# Tuning a nanobody against a Streptomyces aspartic protease

The target was a retropepsin-like aspartic protease family protein from Streptomyces, possibly just one domain of it. The binding site centered on a strand running from Ile80 to Leu82 and the loop that follows it. Positively charged Arg74, Lys76 and Arg81 lay in strands, while Arg112 and Phe113 sat in a helix.

Target sequence: MPLDVVSRGGQTIAFVPVSINGKGPFRFVLDTGASSSAVDDDVARQLRLPRTGRRQPITGVVGTQQVPVVELHRWKVGTIRLAPADATVIDMRIQKGGPDIQGLLGSDVLSRFGSITVDYRHEVLRLPAD

Starting nanobody, 119 residues numbered sequentially along the chain: QVQLAETGGGLVQPGGARTLSCAASESVLRDYTLGWYRQAPGKPRELVAEISKEGKIEYGDSLKGRFTISRDNAANTVNLQMNNLAPEDTALYYCNAVYFPGGYGQEYWGQGTQVTVSS

Predicted complex (target, then binder):
Amino acid sequence: MPLDVVSRGGQTIAFVPVSINGKGPFRFVLDTGASSSAVDDDVARQLRLPRTGRRQPITGVVGTQQVPVVELHRWKVGTIRLAPADATVIDMRIQKGGPDIQGLLGSDVLSRFGSITVDYRHEVLRLPAD
Amino acid sequence: QVQLAETGGGLVQPGGARTLSCAASESVLRDYTLGWYRQAPGKPRELVAEISKEGKIEYGDSLKGRFTISRDNAANTVNLQMNNLAPEDTALYYCNAVYFPGGYGQEYWGQGTQVTVSS
């Protein structure tokens, strides 16, 4: 599937297209360093994602805080339907400093593929399900 | 490969009812999340209803109360009961089945059955 690779401030960030409840695509950061996936609070509010009633600690740019956890039932990365999962709700503008970051696709999801290949030169993500 | 076949489409008068049925080529649907989607001309495909293997149901935003999804694992089918049909329900209706052996799904679609509500 196509990646959108952006270099800024000496960092390289890869975005993947994610759809939720048939809406999107949303720009999610491919983030193998994140233990859990997250959605931007504007996206969660726009889609009225169901709250689990749980909160989860996250540690970010502004320190550790308790954030809401929402349910993702019908969601895809590219054309690949993902299993239902929980995601934290964070303010991506504040926590990640990027104006176009709408979520993080973390290792909680990515590890389920077993192996993934990120081709930064050709801007493609290869998944075993492709 | 799972192949899905929809039946029960056709012409319906406003206020009428219709049941759509979807059968699989293999007796495997009990472990699948099953759904109905629809697409009217010039519009994106939208969720009508979805039912998990555990029986948890989700309806599309504007469709709750008029439509009922059910699954019959013994018959290897998923059904959509549609009541009080209106011209805006005119669409091609697709059966969907998704199997999640891990964190991602193997997804299958039928070819669709047309439901046309006369004005």
């Amino acid at each position: 599937m196509p990646l959108d690779v952006v270099s800024r401030g000496g960092q390289t960030i890869a975005f993947v297209p994610v759809s939720i409840n048939g809406k999107g695509p949303f720009r999610f950061v491919l983030d193998t360093g994140a233990s859990s996936s997250a959605v931007d609070d504007d996206v969660a509010r726009q889609l009225r994602l169901p709250r689990t009633g749980r909160r989860q600690p996250i540690t970010g740019v502004v320190g550790t805080q308790q954030v809401p956890v929402v349910e993702l039932h019908r969601w895809k990365v590219g054309t690949i339907r993902l299993a239902p999962a929980d995601a934290t709700v964070i303010d991506m503008r504040i926590q990640k400093g990027g104006p176009d970051i709408q979520g993080l696709l973390g290792s909680d999801v990515l590890s389920r593929f077993g192996s993934i290949t990120v081709d930064y030169r050709h801007e493609v993500l290869r998944l075993p399900a492709d | 490969q799972v192949q899905l076949a929809e039946t029960g489409g056709g012409l319906v008068q406003p206020g009428g009812a219709r049941t759509l049925s979807c059968a699989a080529s293999e007796s495997v649907l009990r472990d699948y999340t099953l759904g109905w989607y629809r697409q009217a001309p010039g519009k994106p495909r939208e969720l009508v209803a979805e039912i998990s293997k555990e029986g948890k149901i989700e309806y599309g935003d504007s469709l709750k109360g008029r439509f009922t999804i059910s699954r019959d694992n013994a018959a290897n089918t998923v059904n959509l009961q549609m009541n009080n049909l209106a011209p805006e329900d005119t669409a091609l209706y697709y059966c969907n089945a998704v199997y999640f052996p891990g964190g991602y799904g193997q997804e299958y679609w039928g070819q669709g059955t047309q439901v046309t509500v006369s004005s």

The nanobody met this site mainly through its CDR3 loop, with help from Glu50 and Glu58 in CDR2 and Leu47 in the framework. All structures and binding outcomes here were computed, not measured. Each trial made one substitution in the best design so far, called the reference.

## Trial 1: Phe100 to isoleucine

Isoleucine in place of Phe100 was predicted to be highly unfavorable for binding. In the reference, this CDR3 ring lay against the target's Arg81, Leu82, Ala83 and Pro84. The variant could not be docked reliably. Isoleucine is also hydrophobic, but its shorter, branched shape probably could not cover the same surface.

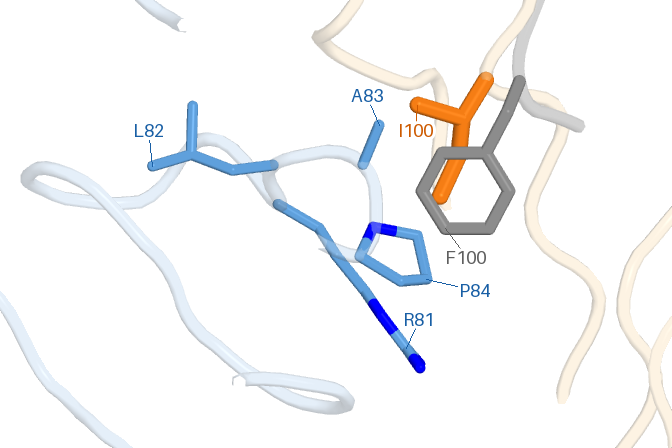
Isoleucine (orange) in place of Phe100 (gray), with target residues Arg81, Leu82, Ala83 and Pro84 in blue. The close-ups each come from a single predicted structure, whose polar contacts are dashed; some don't hold up in repeat predictions, and the text doesn't count them.

## Trial 2: Tyr104 to aspartate

With aspartate in place of Tyr104, the nanobody was predicted to perform worse than the reference. The CDR3 tyrosine had rested on the target's Ile80, Phe113 and Ala129, whereas aspartate only grazed Ile80. The backbone hydrogen bond from binder Gly103 to target Ala83 also disappeared. A small, charged group seemed a poor match for this nonpolar patch.

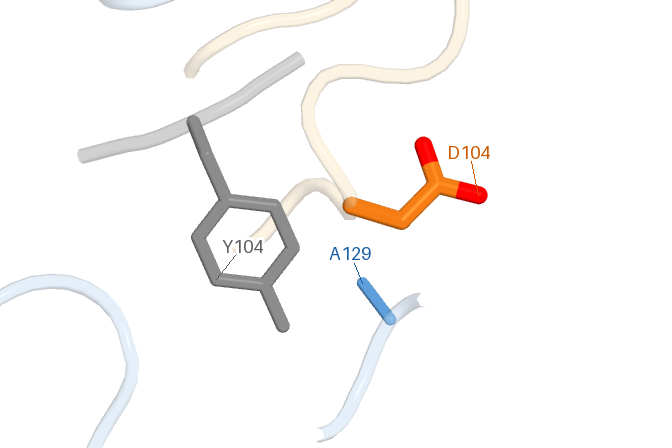
Aspartate in place of Tyr104 beside target Ala129, with the old binder laid onto the new pose.

## Trial 3: Lys56 to glutamate

With glutamate in place of Lys56, predicted binding resembled that of the reference. This CDR2 lysine had only brushed the target's Glu71 and His73, and glutamate made no lasting contact. The position was apparently too peripheral for a charge reversal to matter.

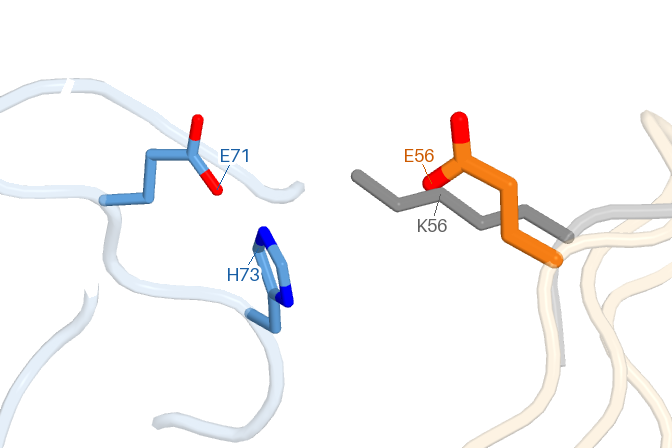
Glutamate in place of Lys56, with target Glu71 and His73.

## Trial 4: Glu58 to threonine

The variant with threonine in place of Glu58 performed on par with the reference in the predictions. CDR2 lost its salt bridge from this position to target Arg74, while binder Glu107 gained one to target Arg81. Either the changes offset each other or neither mattered much. The starting design remained the reference.

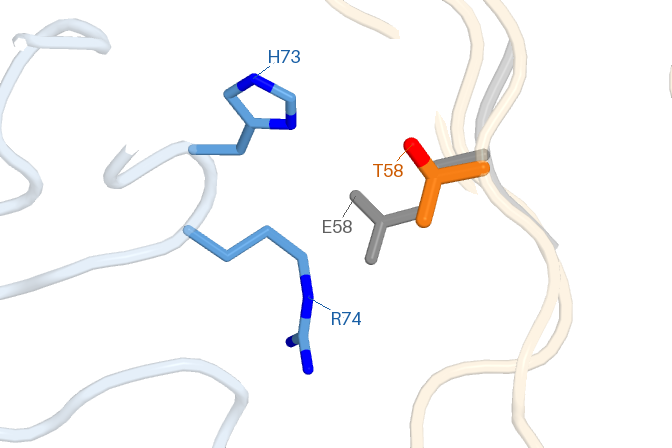
Threonine in place of Glu58, with target His73 and Arg74.

## Trial 5: Asn96 to aspartate

Aspartate in place of Asn96 was predicted to be favorable for binding. The asparagine, at the base of CDR3, had no consistent target contact, but aspartate formed a salt bridge with target Arg81. Binder Glu107 also paired with that arginine, and binder Glu58 traded its salt bridge with target Arg74 for a hydrogen bond to His73.

Aspartate adds negative charge with almost no change in size, which plausibly suited this basic face of the target. The Asp96 variant became the reference.

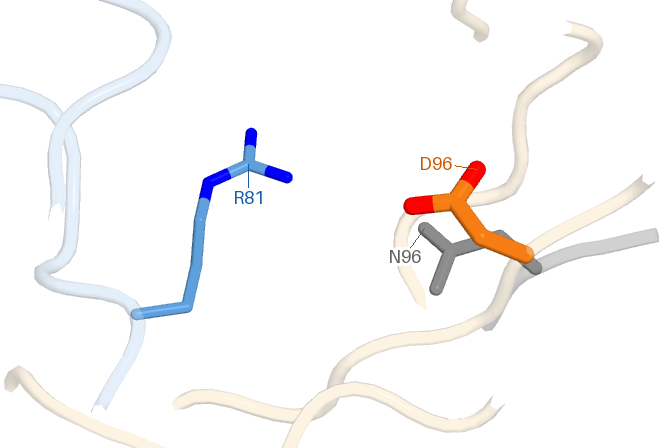
Aspartate in place of Asn96, with target Arg81.

## Trial 6: Gly103 to tryptophan

With tryptophan in place of Gly103, the nanobody was predicted to perform far worse than the reference. The CDR3 backbone kept its hydrogen bond to target Ala83, and the new ring settled against target Ala85 and Arg112. However, binder Tyr104 lost the contact with Arg112 that it had in the current reference. The added packing may have come at its neighbor's expense.

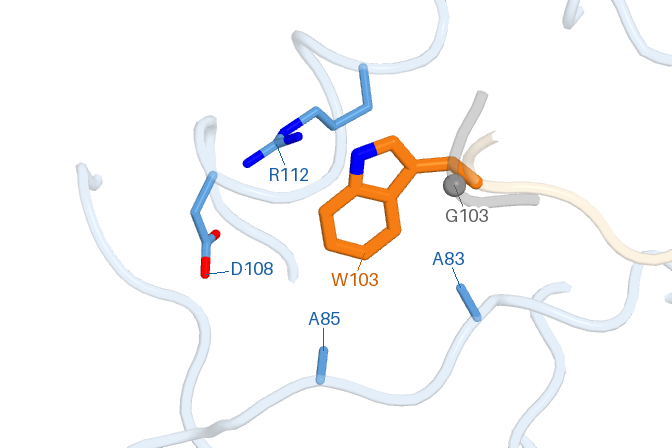
Tryptophan in place of Gly103, with target Ala83, Ala85, Asp108 and Arg112.

## Trial 7: Gly103 to aspartate

With aspartate in place of Gly103, predicted binding trailed far behind that of the reference. The backbone bond to target Ala83 survived, and aspartate lay against target Arg112 without forming a salt bridge. Binder Tyr104 again lost Arg112, this time picking up target Leu82. Since even a small side chain of complementary charge fared badly, tryptophan's bulk was unlikely to be the whole explanation.

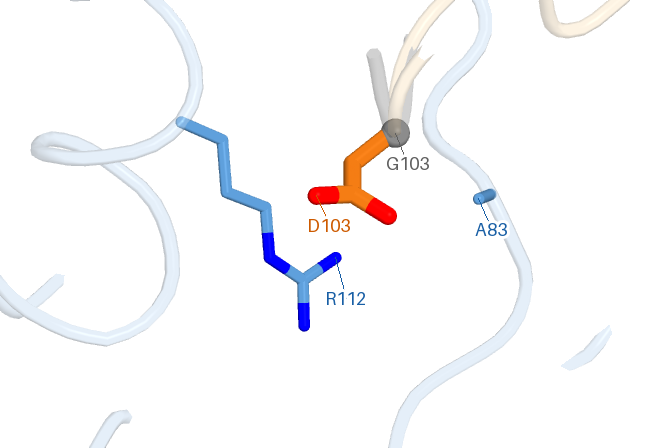
Aspartate in place of Gly103, with target Ala83 and Arg112.

## Trial 8: Gly103 to glutamine

The variant with glutamine in place of Gly103 performed far worse than the reference in the predictions. Glutamine preserved the bond to target Ala83 and leaned on target Val109 and Arg112. Binder Tyr104 once more let go of Arg112, and the links from binder Glu58 to target His73 and from binder Glu107 to target Arg81 vanished.

Aromatic, acidic and neutral polar side chains had all disturbed Tyr104. The loop may have needed glycine's small size or its unusual backbone freedom here.

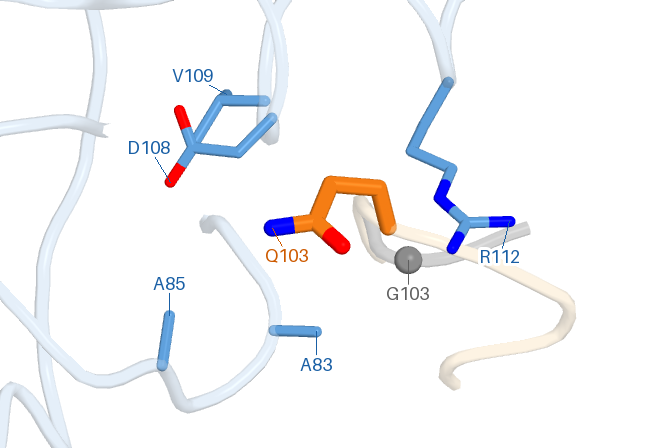
Glutamine in place of Gly103, with target Ala83, Ala85, Asp108, Val109 and Arg112.

## Trial 9: Phe100 to glutamate

Glutamate in place of Phe100 was predicted to be strongly unfavorable for binding. The ring had covered the target's Arg81, Leu82 and Ala83, and without it no dependable pose emerged. Although an acid might seem a natural partner for Arg81, this position appeared to need a broad nonpolar face.

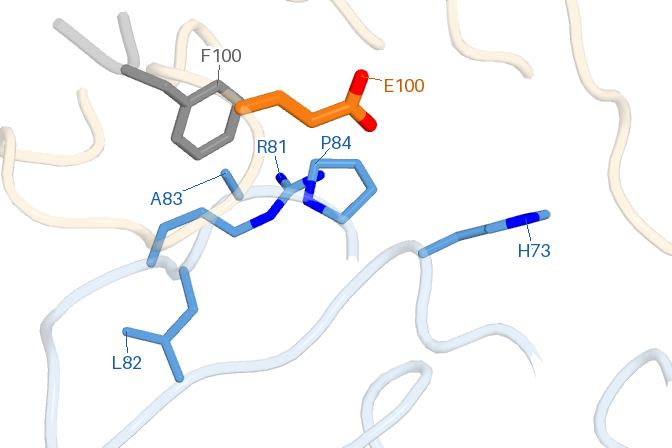
Glutamate in place of Phe100, laid onto the earlier design's pose, with target His73 and Arg81 through Pro84.

## Trial 10: Gly102 to serine

With serine in place of Gly102, the nanobody was predicted to perform better than the reference. Both residues made only glancing contact with target Arg112, so the contacts did not explain the gain. Serine is less flexible than glycine and may have steadied CDR3. This variant, carrying Asp96 and Ser102, became the reference.

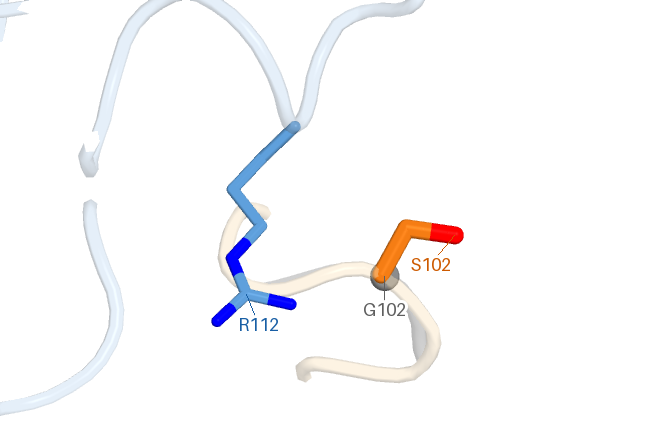
Serine in place of Gly102, with target Arg112.

## Trial 11: Phe100 to histidine

With histidine in place of Phe100, predicted binding fell far short of the reference. Histidine still touched target Ala83 but gave up Arg81 and Leu82. Its ring is smaller and more polar than phenylalanine's. Together with the isoleucine and glutamate results, this suggested that size, flatness and hydrophobicity all counted here.

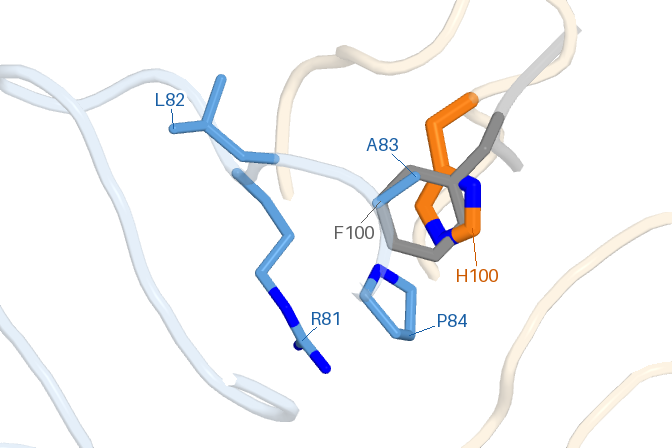
Histidine in place of Phe100, with target Arg81, Leu82, Ala83 and Pro84.

## Trial 12: Tyr104 to phenylalanine

The variant with phenylalanine in place of Tyr104 performed worse than the reference in the predictions. Both rings nestled against the target's Ile80, Arg112, Phe113 and Ala129. The only chemical difference was tyrosine's hydroxyl, so that group apparently contributed, although the contacts did not show how.

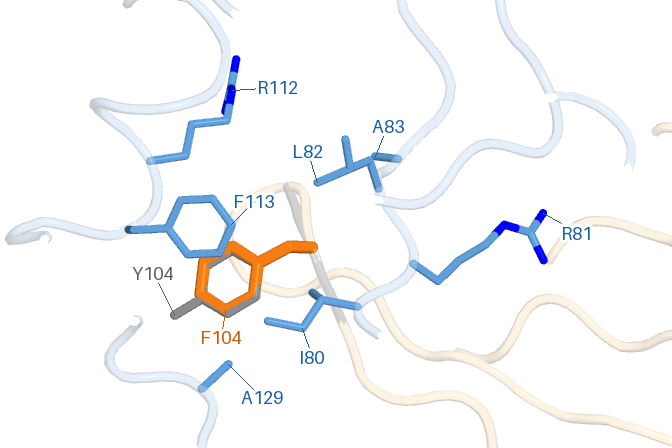
Phenylalanine in place of Tyr104, with target Ile80 through Ala83, Arg112, Phe113 and Ala129.

## Trial 13: Gly105 to asparagine

Asparagine in place of Gly105 was predicted to be highly unfavorable for binding. This CDR3 glycine had formed a backbone hydrogen bond with target Arg81, and the variant had no convincing placement on the target. Where main chains approach this closely, a side chain may be hard to accommodate.

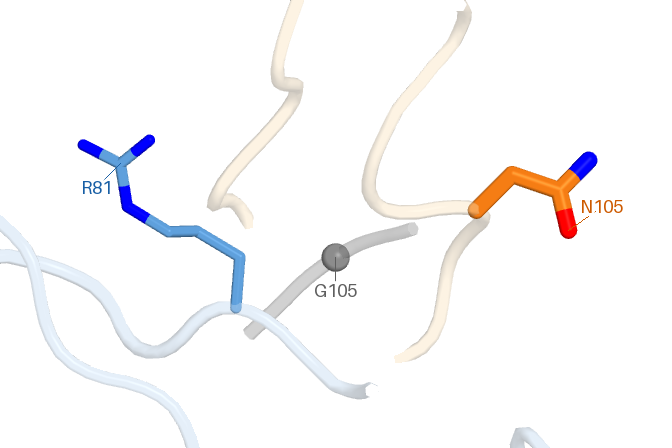
Asparagine in place of Gly105, laid onto the earlier design's pose, with target Arg81.

## Trial 14: Glu107 to histidine

With histidine in place of Glu107, the nanobody was predicted to perform far worse than the reference. The CDR3 glutamate had formed salt bridges with target Lys76 and Arg81 and had also lain against the arginine. The histidine variant yielded no trustworthy pose, probably because a mostly neutral ring could not replace a negative charge beside these basic residues.

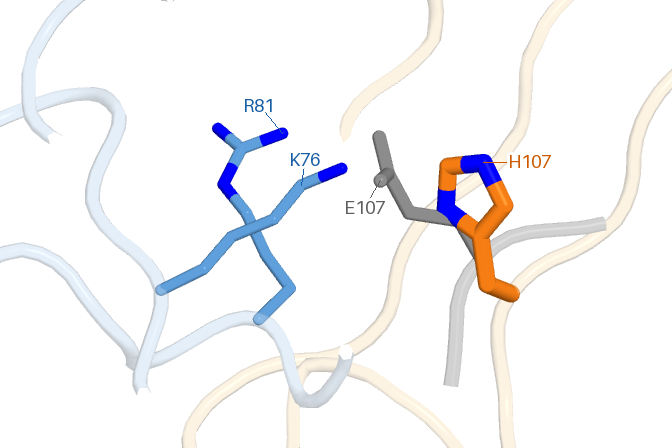
Histidine in place of Glu107, laid onto the earlier design's pose, with target Lys76 and Arg81.

## Trial 15: Gly105 to glutamate

With glutamate in place of Gly105, predicted binding lagged far behind that of the reference. Glutamate retained the backbone bond to target Arg81, added a hydrogen bond to that residue's main chain, and pressed against Ile80 and Arg81. Binder Lys56 also gained a salt bridge with target Glu71.

Meanwhile, binder Glu107 lost its salt bridges to target Lys76 and Arg81, and binder Tyr104 lost target Arg112. As with asparagine, a side chain here seemed to upset the loop's fit.

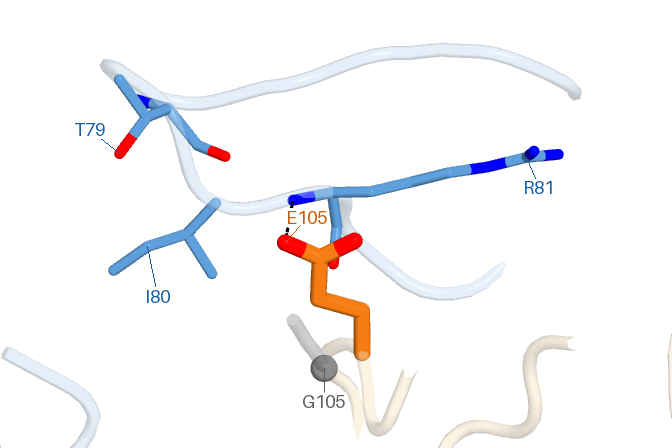
Glutamate in place of Gly105, with target Thr79, Ile80 and Arg81.

## Trial 16: Tyr104 to proline

The variant with proline in place of Tyr104 performed far worse than the reference in the predictions. Proline still reached target Phe113 and Ala129, but not Ile80 or Arg112. Binder Gly103 lost its backbone bond to target Ala83, and binder Glu107 lost its salt bridges to target Lys76 and Arg81. Besides removing the aromatic ring, proline restricts the backbone, which may have distorted the loop on either side.

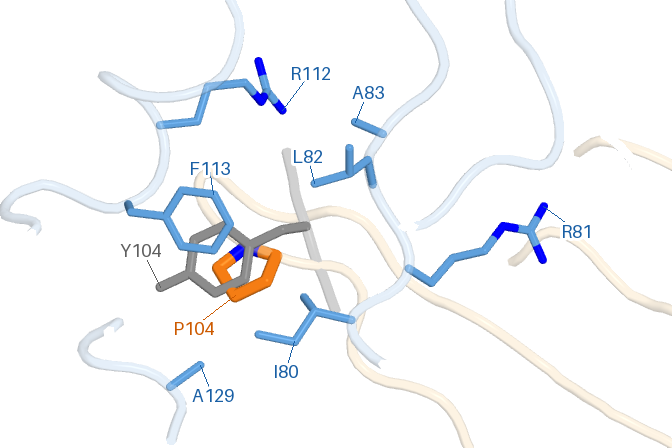
Proline in place of Tyr104, with target Ile80 through Ala83, Arg112, Phe113 and Ala129.

## The final design

The best design came from trial 10, with aspartate in place of Asn96 and serine in place of Gly102. It was predicted to bind better than the starting nanobody, and its interface was modelled with confidence.

Final sequence: QVQLAETGGGLVQPGGARTLSCAASESVLRDYTLGWYRQAPGKPRELVAEISKEGKIEYGDSLKGRFTISRDNAANTVNLQMNNLAPEDTALYYCDAVYFPSGYGQEYWGQGTQVTVSS

The salt bridge from Asp96 was not among the steady contacts in this final model, so its benefit may have owed something to general charge complementarity.

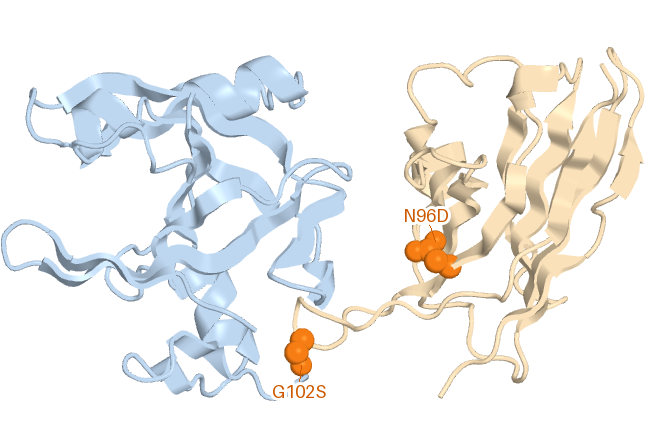
The final complex, with the target in pale blue, the binder in pale orange and the side chains that differ from the start as orange spheres.

## What this target wants from a binder

The predictions favored a CDR3 whose backbone bonded to the target's Arg81 and Ala83 through Gly105 and Gly103, with an aromatic residue covering each adjoining surface. Phenylalanine was preferred at binder position 100, over target Arg81 through Ala83. Tyrosine was preferred at 104, against target Ile80, Arg112, Phe113 and Ala129. Serine was favored over glycine at 102.

They also favored negative charge facing the target's basic residues, with binder Glu107 at Lys76 and Arg81, and aspartate at binder position 96. Binder Glu50 paired with Arg81 and joined Leu47 against target Arg74, while binder Val98 rested on Arg81, but these positions were never varied. Binder positions 56 and 58 each tolerated the substitution tried.

The predictions argued against smaller or more polar replacements for Phe100, removing Tyr104's ring or hydroxyl, and giving up Glu107's charge. They also argued against side chains at 103 or 105, where new contacts repeatedly came with the loss of existing ones.